The target is a RidA family protein.

Target sequence: MERKPILDAKTIGPYSPAQKVGNFLFVSGQIGLNPTTGVLENKDIETETKQTLVNLLAILNSAGYDSGDVISTTVYLKDIGDFAAMNAVYASFFQQGNYPTRATVQVAALPKDARVEISAIAYRQHKR

Starting minibinder sequence: SEVAKRISRILVERFGGDITPEEAERKAREADSLMRQVRRLAPGASKELLKTALFVMFVARHSRIIRRVGYDRLERVVDEIVQ

Predicted structure:
Amino acid sequence: MERKPILDAKTIGPYSPAQKVGNFLFVSGQIGLNPTTGVLENKDIETETKQTLVNLLAILNSAGYDSGDVISTTVYLKDIGDFAAMNAVYASFFQQGNYPTRATVQVAALPKDARVEISAIAYRQHKR
Amino acid sequence: SEVAKRISRILVERFGGDITPEEAERKAREADSLMRQVRRLAPGASKELLKTALFVMFVARHSRIIRRVGYDRLERVVDEIVQ
């Protein structure tokens, strides 16, 4: 089964925004960079989480997936004290009753001094 | 609920021909449910957190309407819902 890189999104390093393998889509970790300005939307954790999720959605949509197709996420936080606000915004991205699996961890640092990074795996059984 | 009815009226008024009354009612119930969930997940949730969560919900789960309406109009509607 051949893999297919999704190259529509801008990256900050030597990696694909996503790779499609069969029905699976593997999405690289996203941070809250505004794609228009190139600047991190870091006013507060809720704004930064929003931009992170919008960036994730753009990659999903470019590959023909949506938020309902996400089956697994990993959330990286600079400060675990941001969990509640991050989690509340995160919950809004998914339909209740259909949340992906998740791990959430605190890390020593993230690229661009981000507060949050989210990676995802999506699955879509049918195509057109 | 009275909250969902108020939200439904805001959606009909602000989205106009881009949303039917039935769609507005369903989306209003989703918005009301989300706001209750946000308050459970983050006790003492600020208005800004509620607005941010609602914005993300509409963009992520109702993208067809939001592509027609745009982010600016969505932001104003979300402000009105939380106010």

All structures and binding changes described here come from computational prediction, not laboratory measurement.

The first mutant changes binder Ser46 to Lys and Val56 to Ser. Loop residue Ser46 only grazes target Glu46, while Val56, in helix 3, rests against target Lys50, Ser92 and Phe93. If tested, this mutant should come out far behind the starting design, which remains the parent sequence. The model cannot place it reliably on the target. A small hydroxyl group probably replaces valine's nonpolar surface poorly, although the edits are not separated.

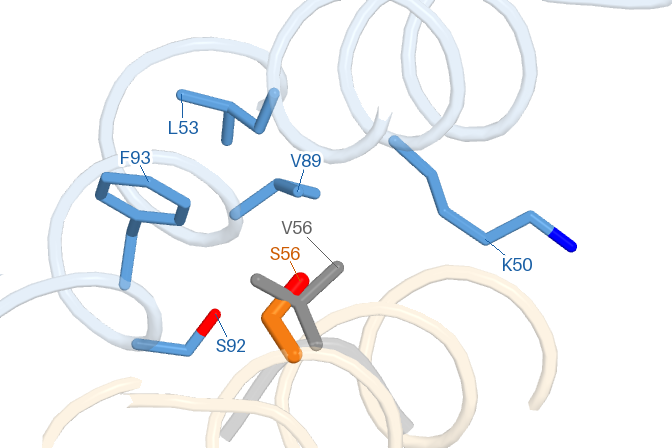
Val56 to Ser, overlaid on the earlier design's pose near target Lys50, Ser92 and Phe93, with the old side chain gray, the new one orange and target residues blue. Only one of the repeated predictions is pictured each time, with dashes for its possible hydrogen bonds; the text counts only contacts that most of the models share.

The next mutant changes Ala42 to Gly in the binder loop after helix 2, where the alanine touches target Ala84. The edit pushes predicted binding sharply downward and is dropped. Gly42 makes no consistent contact with the target. Glycine removes a nonpolar contact and makes the backbone more flexible, and either effect could explain the loss.

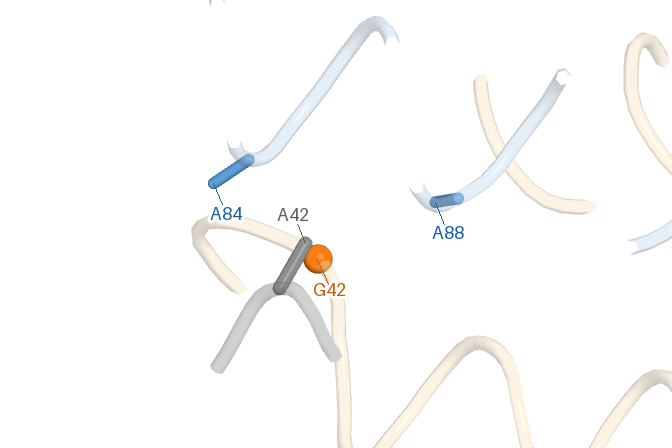
Ala42 to Gly, with target Ala84 and Ala88.

Binder Thr52, in helix 3, lies against target Glu46, Lys50 and Val89 and is changed to Ala. In terms of predicted binding, this is an improvement, and the mutant becomes the parent sequence. Ala52 keeps Glu46 and Lys50 but leaves Val89, while binder Glu48 now reaches target Glu46 and binder Val56 reaches target Leu53. The smaller, helix-favoring alanine may let helix 3 settle closer to the target.

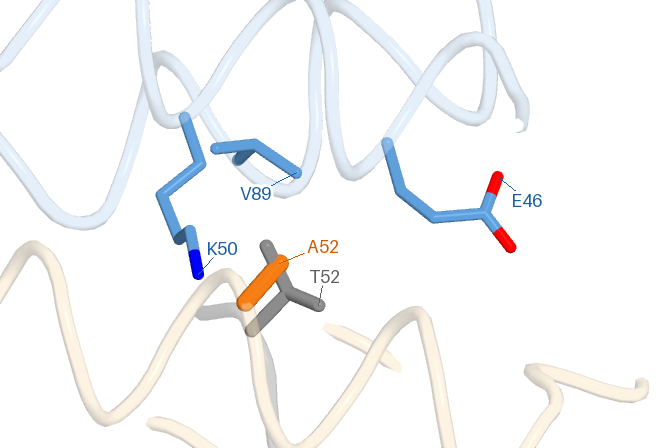
Thr52 to Ala, with target Glu46, Lys50 and Val89.

Binder Ala53 to Leu is paired with Tyr71 to Phe. Ala53, in helix 3, hydrogen bonds through its backbone to target Ser92, and Tyr71, in helix 5, brushes target Val54. Swapping in both is expected to leave a much weaker binder, so neither is kept. No dependable bound structure emerges. Leucine may be too large where the backbone approaches the target so closely, but this pair alone cannot establish that.

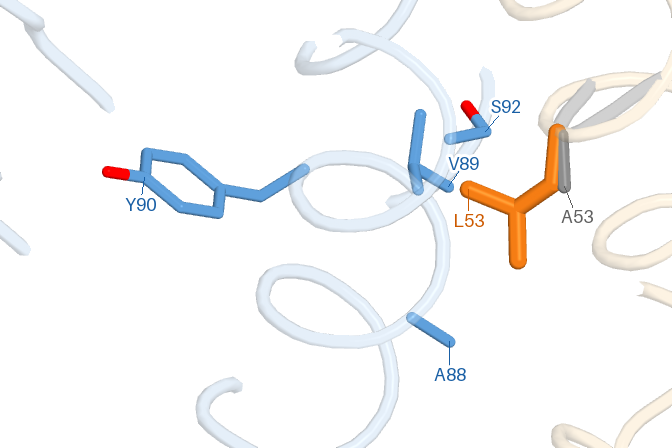
Ala53 to Leu, overlaid on the earlier design's pose near target Ala88, Val89 and Ser92.

Another mutant changes Glu48 to Ser and Val59 to Ala, both in binder helix 3. Glu48 sits against target Glu46, and Val59 has marginal contact with target Leu57. This variant gains predicted affinity and becomes the parent sequence. Ser48 hydrogen bonds to target Asp44 and Glu46. Ala59 remains marginal, but neighboring Ala60 now meets target Leu57. A neutral hydroxyl could suit the acidic patch, or trimming position 59 could allow a closer fit, so neither edit can take sole credit.

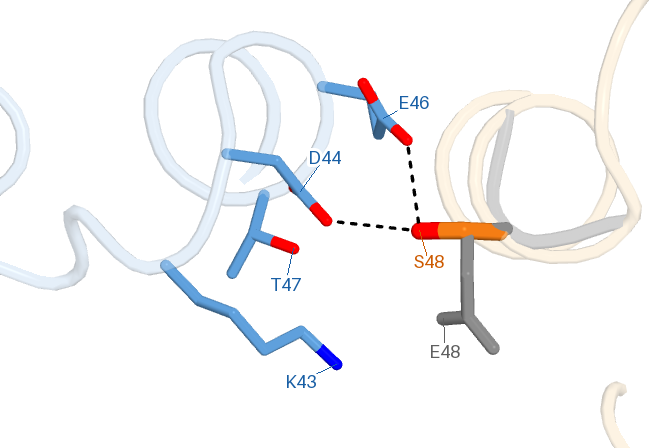
Glu48 to Ser, with target Lys43, Asp44, Glu46 and Thr47.

Binder Ala53, with its backbone hydrogen bond to target Ser92, is next changed to Gln. Per the model, binding moves far downward, and the edit is discarded. Gln53 keeps that bond, touches target Ala88 and Val89, and hydrogen bonds to the Ala88 backbone. However, binder Leu34, Gln37 and Val38 lose their respective contacts with target Ser92, Tyr99 and Ala88. The longer side chain appears to wedge helix 2 away, costing more than it adds.

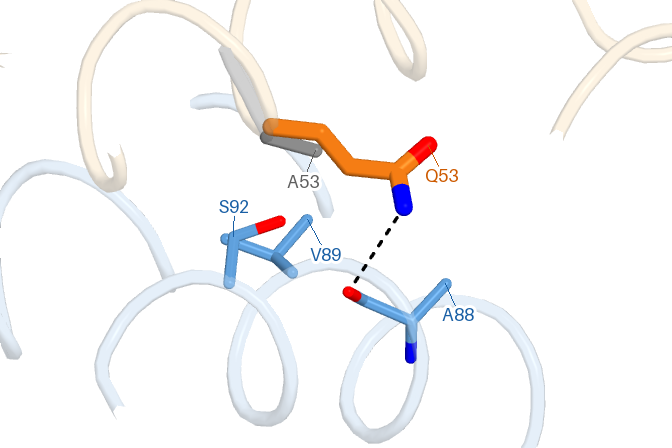
Ala53 to Gln, with target Ala88, Val89 and Ser92.

Binder Val56, now nestled among target Lys50, Leu53, Val89, Ser92 and Phe93, is changed to Leu. If tested, this mutant should come out behind the parent sequence, which is retained. Leu56 holds Leu53, Val89 and Phe93 but loses Lys50 and Ser92. Both residues are nonpolar, so the pocket probably selects for valine's compact shape as well as its hydrophobicity.

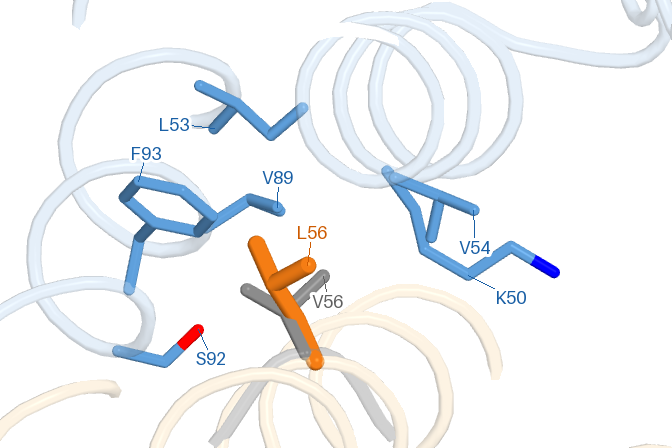
Val56 to Leu, with target Lys50, Leu53, Val89, Ser92 and Phe93.

Binder Ser48, which hydrogen bonds to target Asp44 and Glu46, is changed to Tyr. The edit pushes predicted binding downward and is not adopted. Tyr48 forms neither bond and only skims Glu46. Its bulky ring likely fits poorly against this polar edge of the site.

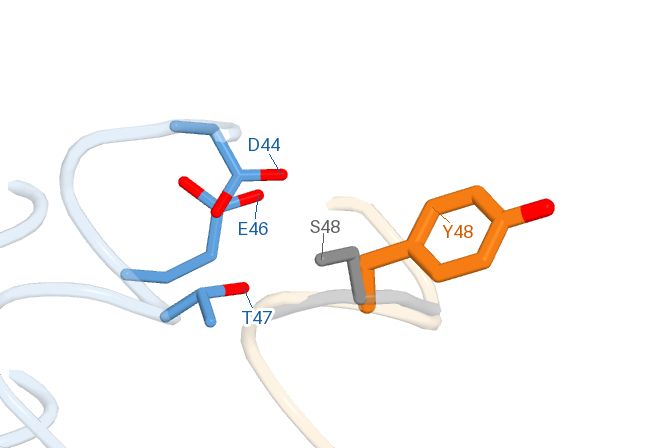
Ser48 to Tyr, with target Asp44, Glu46 and Thr47.

Binder Gln37 to Phe is combined with Val56 to Gln. Gln37, in helix 2, hydrogen bonds to target Tyr99, and Val56 fills the pocket beside target Phe93. In terms of predicted binding, the pair is a large step backward and is set aside. The model finds no convincing arrangement of the complex. Phenylalanine cannot make the side-chain hydrogen bond, and glutamine brings a polar amide to a largely nonpolar pocket, so either edit could be responsible.

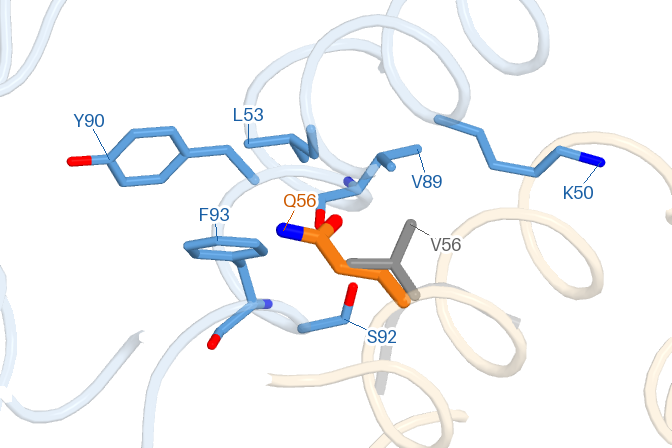
Val56 to Gln, overlaid on the earlier design's pose near target Leu53, Val89 and Phe93.

The next mutant changes Phe55 to Asp and Arg61 to Tyr in binder helix 3. Phe55 covers target Lys50 and Val54, while Arg61 hydrogen bonds to the backbone of target Phe94 and touches Gln95. Swapping in these residues is predicted to weaken binding greatly, and the parent sequence stands. Asp55 forms a salt bridge with Lys50, and Tyr61 hydrogen bonds to the target backbone from Phe93 to Gln95. Yet binder Ala52, Ala60 and Tyr71 lose target Lys50, Leu57 and Val54, respectively. The new polar interactions apparently cannot make up for the lost packing.

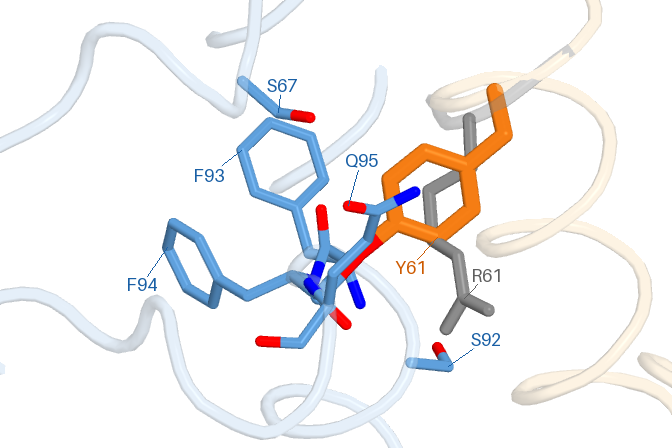
Arg61 to Tyr, with target Phe93, Phe94 and Gln95.

Binder Ala53, whose backbone bonds to target Ser92, is changed to His. This variant loses much of its predicted affinity and is dropped. Its position on the target is left uncertain. Together with the leucine and glutamine mutants, this suggests that the site lacks room for a large side chain, whatever its polarity.

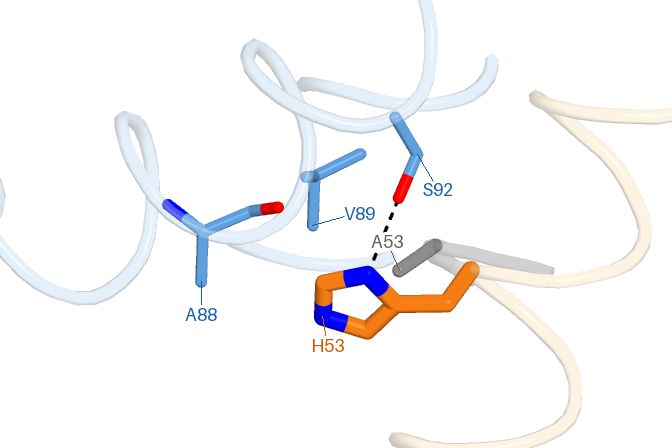
Ala53 to His, with target Ala88, Val89 and Ser92.

Binder Phe55, lying across target Lys50 and Val54, is changed to Met. Per the model, binding moves downward, so phenylalanine stays. Met55 makes only faint contact with Lys50, and binder Ala52, Ala60 and Tyr71 lose the same contacts as in the Asp55 mutant. The broad, rigid ring probably steadies this side of the interface in a way that a flexible chain cannot.

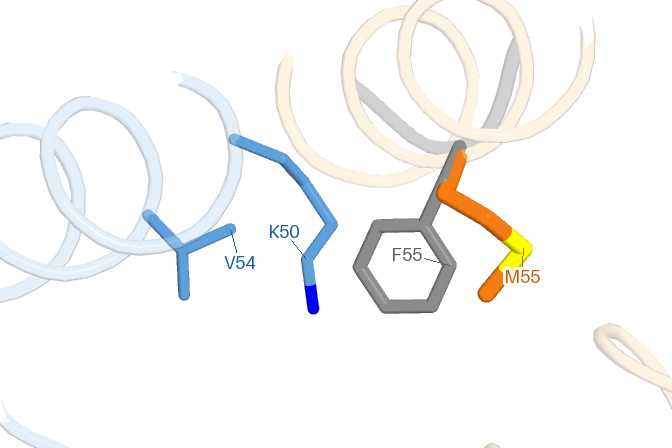
Phe55 to Met, with target Lys50 and Val54.

Binder Glu30 to Asp is paired with Leu49 to Ala. Glu30, in helix 2, has no regular partner on the target, whereas Leu49, in helix 3, touches target Glu46, Ala85 and Ala88. If tested, the mutant should come out roughly level with the parent sequence, which is kept. Asp30 also lacks a partner, and Ala49 retains only Glu46. Binder Ser48 loses target Glu46, while binder Ala52 gains target Val89. Leucine's bulk seems dispensable, perhaps because the helix shifts to compensate.

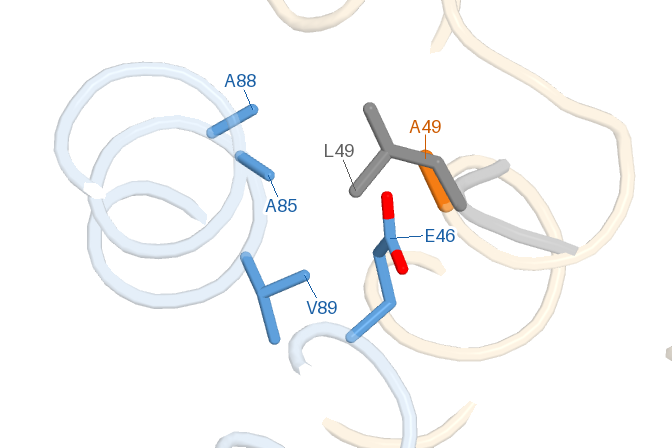
Leu49 to Ala, with target Glu46, Ala85 and Ala88.

Another mutant changes binder Leu34 to Gln and Tyr71 to Phe. Leu34, in helix 2, leans on target Ser92, and Tyr71 on target Val54. Together the edits leave predicted binding essentially unchanged and are not carried forward. Gln34 keeps its contact and adds a hydrogen bond to Ser92, while Phe71 still meets Val54. The tyrosine hydroxyl thus looks unnecessary, which points to Leu53 as the likelier problem in the earlier binder carrying Phe71.

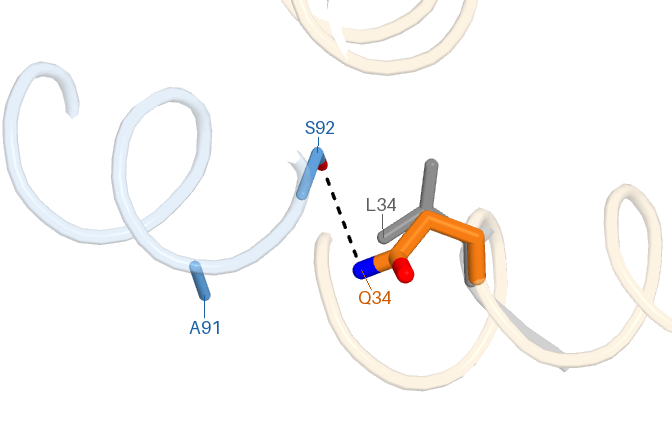
Leu34 to Gln, with target Ala91 and Ser92.

Binder Ala42 to Arg is combined with Ala53 to Leu. Ala42 touches target Ala84, and the Ala53 backbone bonds to target Ser92. In terms of predicted binding, this is a major step backward, and both alanines stay. The new residues preserve those interactions, but binder Leu34, Gln37 and Val38 lose their target contacts. The same loss accompanies Gln53 alone, so crowding at position 53 is the likely cause, and the effect of Arg42 remains unresolved.

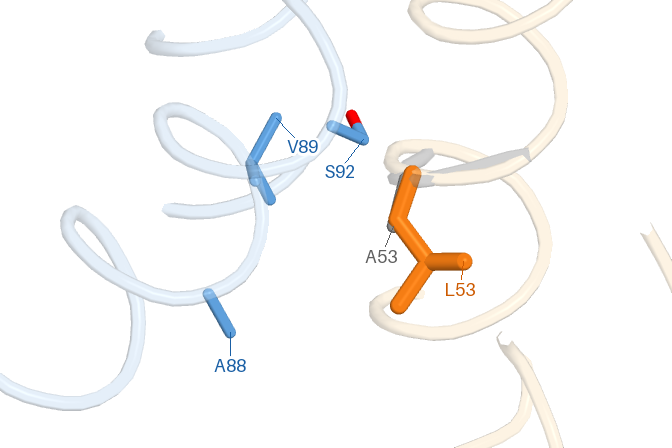
Ala53 to Leu, with target Ala88, Val89 and Ser92.

Binder Ala42, adjoining target Ala84, is then changed to Val. Swapping in valine is expected to give about an equally good binder, and the parent sequence is unchanged. Val42 maintains the Ala84 contact. Set beside the glycine result, this suggests that the loop benefits from a side chain here but gains nothing from modest extra bulk.

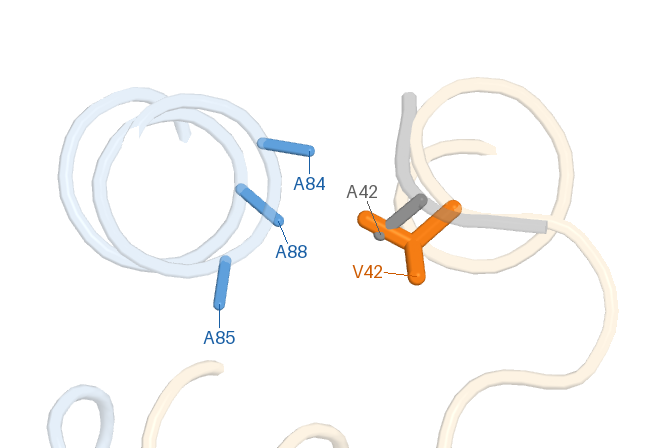
Ala42 to Val, with target Ala84, Ala85 and Ala88.

The next mutant changes binder Leu41 to Asp and Met57 to Leu. Leu41, in helix 2, rests on target Ala88, and Met57, in helix 3, just reaches target Ser92. The variant loses predicted affinity and is not kept. Asp41 has no lasting target contact, and binder Leu57 stays peripheral. Binder Gln37, Ala42 and Ala52 lose target Tyr99, Ala84 and Lys50, respectively, although Ser46 and Ala52 find new target partners. A carboxylate probably suits the nonpolar Ala88 surface poorly, but its effect is not isolated.

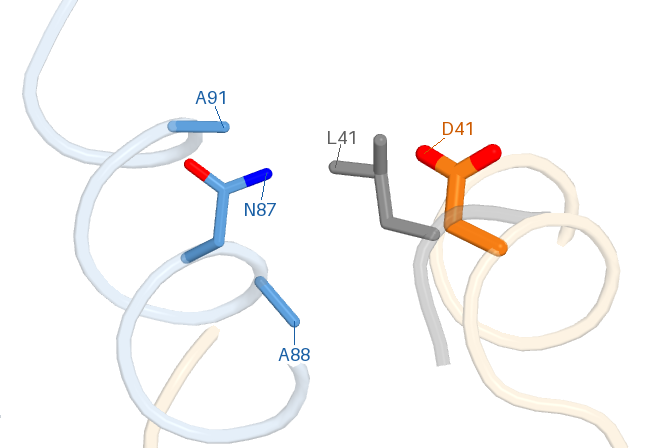
Leu41 to Asp, with target Asn87, Ala88 and Ala91.

Binder Val56 to Ile is paired with Ala60 to Leu. Val56 occupies the pocket lined by target Leu53, Val89 and Phe93, and Ala60, a helical turn away, touches target Leu57 and Phe93. Per the model, binding moves steeply downward, and both edits are discarded. No bound geometry can be assigned with confidence. Enlarging both side chains plausibly overfills a closely fitted surface, although their separate contributions are unknown.

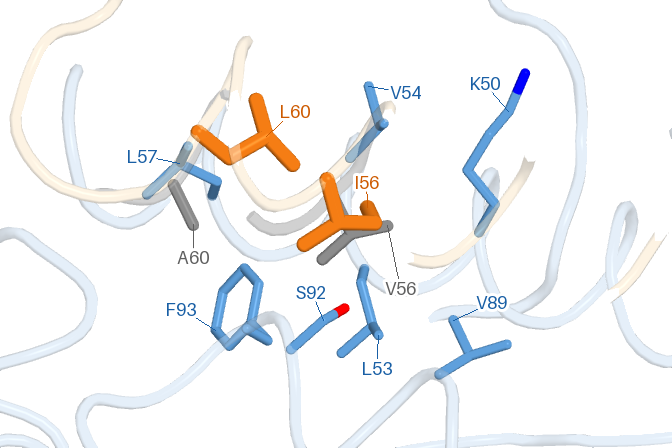
Val56 to Ile and Ala60 to Leu, with target Leu53, Leu57, Val89 and Phe93.

Binder Glu30 to Asp is combined with Ser48 to Glu. Glu30 makes no persistent target contact, and Ser48 hydrogen bonds to target Asp44 and Glu46. If tested, the mutant should come out about level with the parent sequence, which it does not replace. Asp30 remains unpartnered, and Glu48 touches Glu46 without either bond. Binder Ser46 now hydrogen bonds to target Glu46, and binder Ala52 gains target Val89, possibly offsetting the loss. Serine therefore appears nonessential at position 48, and the earlier gain may owe something to Ala59.

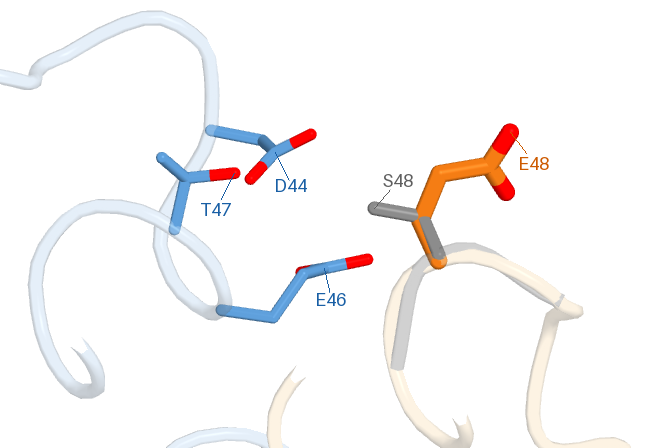
Ser48 to Glu, with target Asp44, Glu46 and Thr47.

The best design overall carries Thr52 to Ala, Glu48 to Ser and Val59 to Ala. It is predicted to bind better than the starting design, and its interface is modelled with confidence.

Final sequence: SEVAKRISRILVERFGGDITPEEAERKAREADSLMRQVRRLAPGASKSLLKAALFVMFAARHSRIIRRVGYDRLERVVDEIVQ

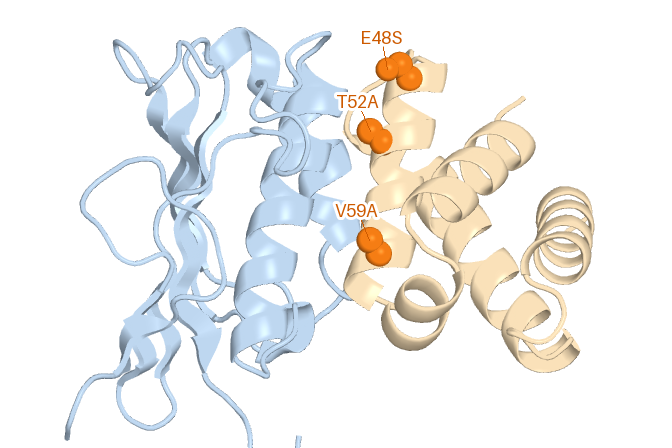
The final complex, with the target pale blue, the binder pale orange and the side chains that differ from the start as orange spheres.

For this target, the predictions favor a closely seated helix 3 with compact side chains. Binder Val56 fits the pocket formed by target Lys50, Leu53, Val89, Ser92 and Phe93, and every mutant replacing it fares worse. Alanine is preferred over threonine at binder position 52 and is especially important at 53, beside target Ser92. It is also the safer choice at 60. Binder position 55 favors an aromatic ring over target Lys50 and Val54.

Along helix 2 and the following loop, the predictions favor nonpolar contact with target Ala88 and Ala84, supplied by binder Val38, Leu41 and either alanine or valine at 42. Binder Gln37 and Arg61 provide hydrogen bonds to target Tyr99 and the Phe94 backbone, although neither is tested alone. Binder positions 30, 34, 49 and 71 appear more tolerant, and 48 accepts serine or glutamate better than tyrosine. The changes to avoid are bulk at 53, glycine at 42 and, less certainly, polar or charged residues at 41, 55 and 56. New hydrogen bonds or salt bridges bring no predicted benefit when the surrounding packing is lost.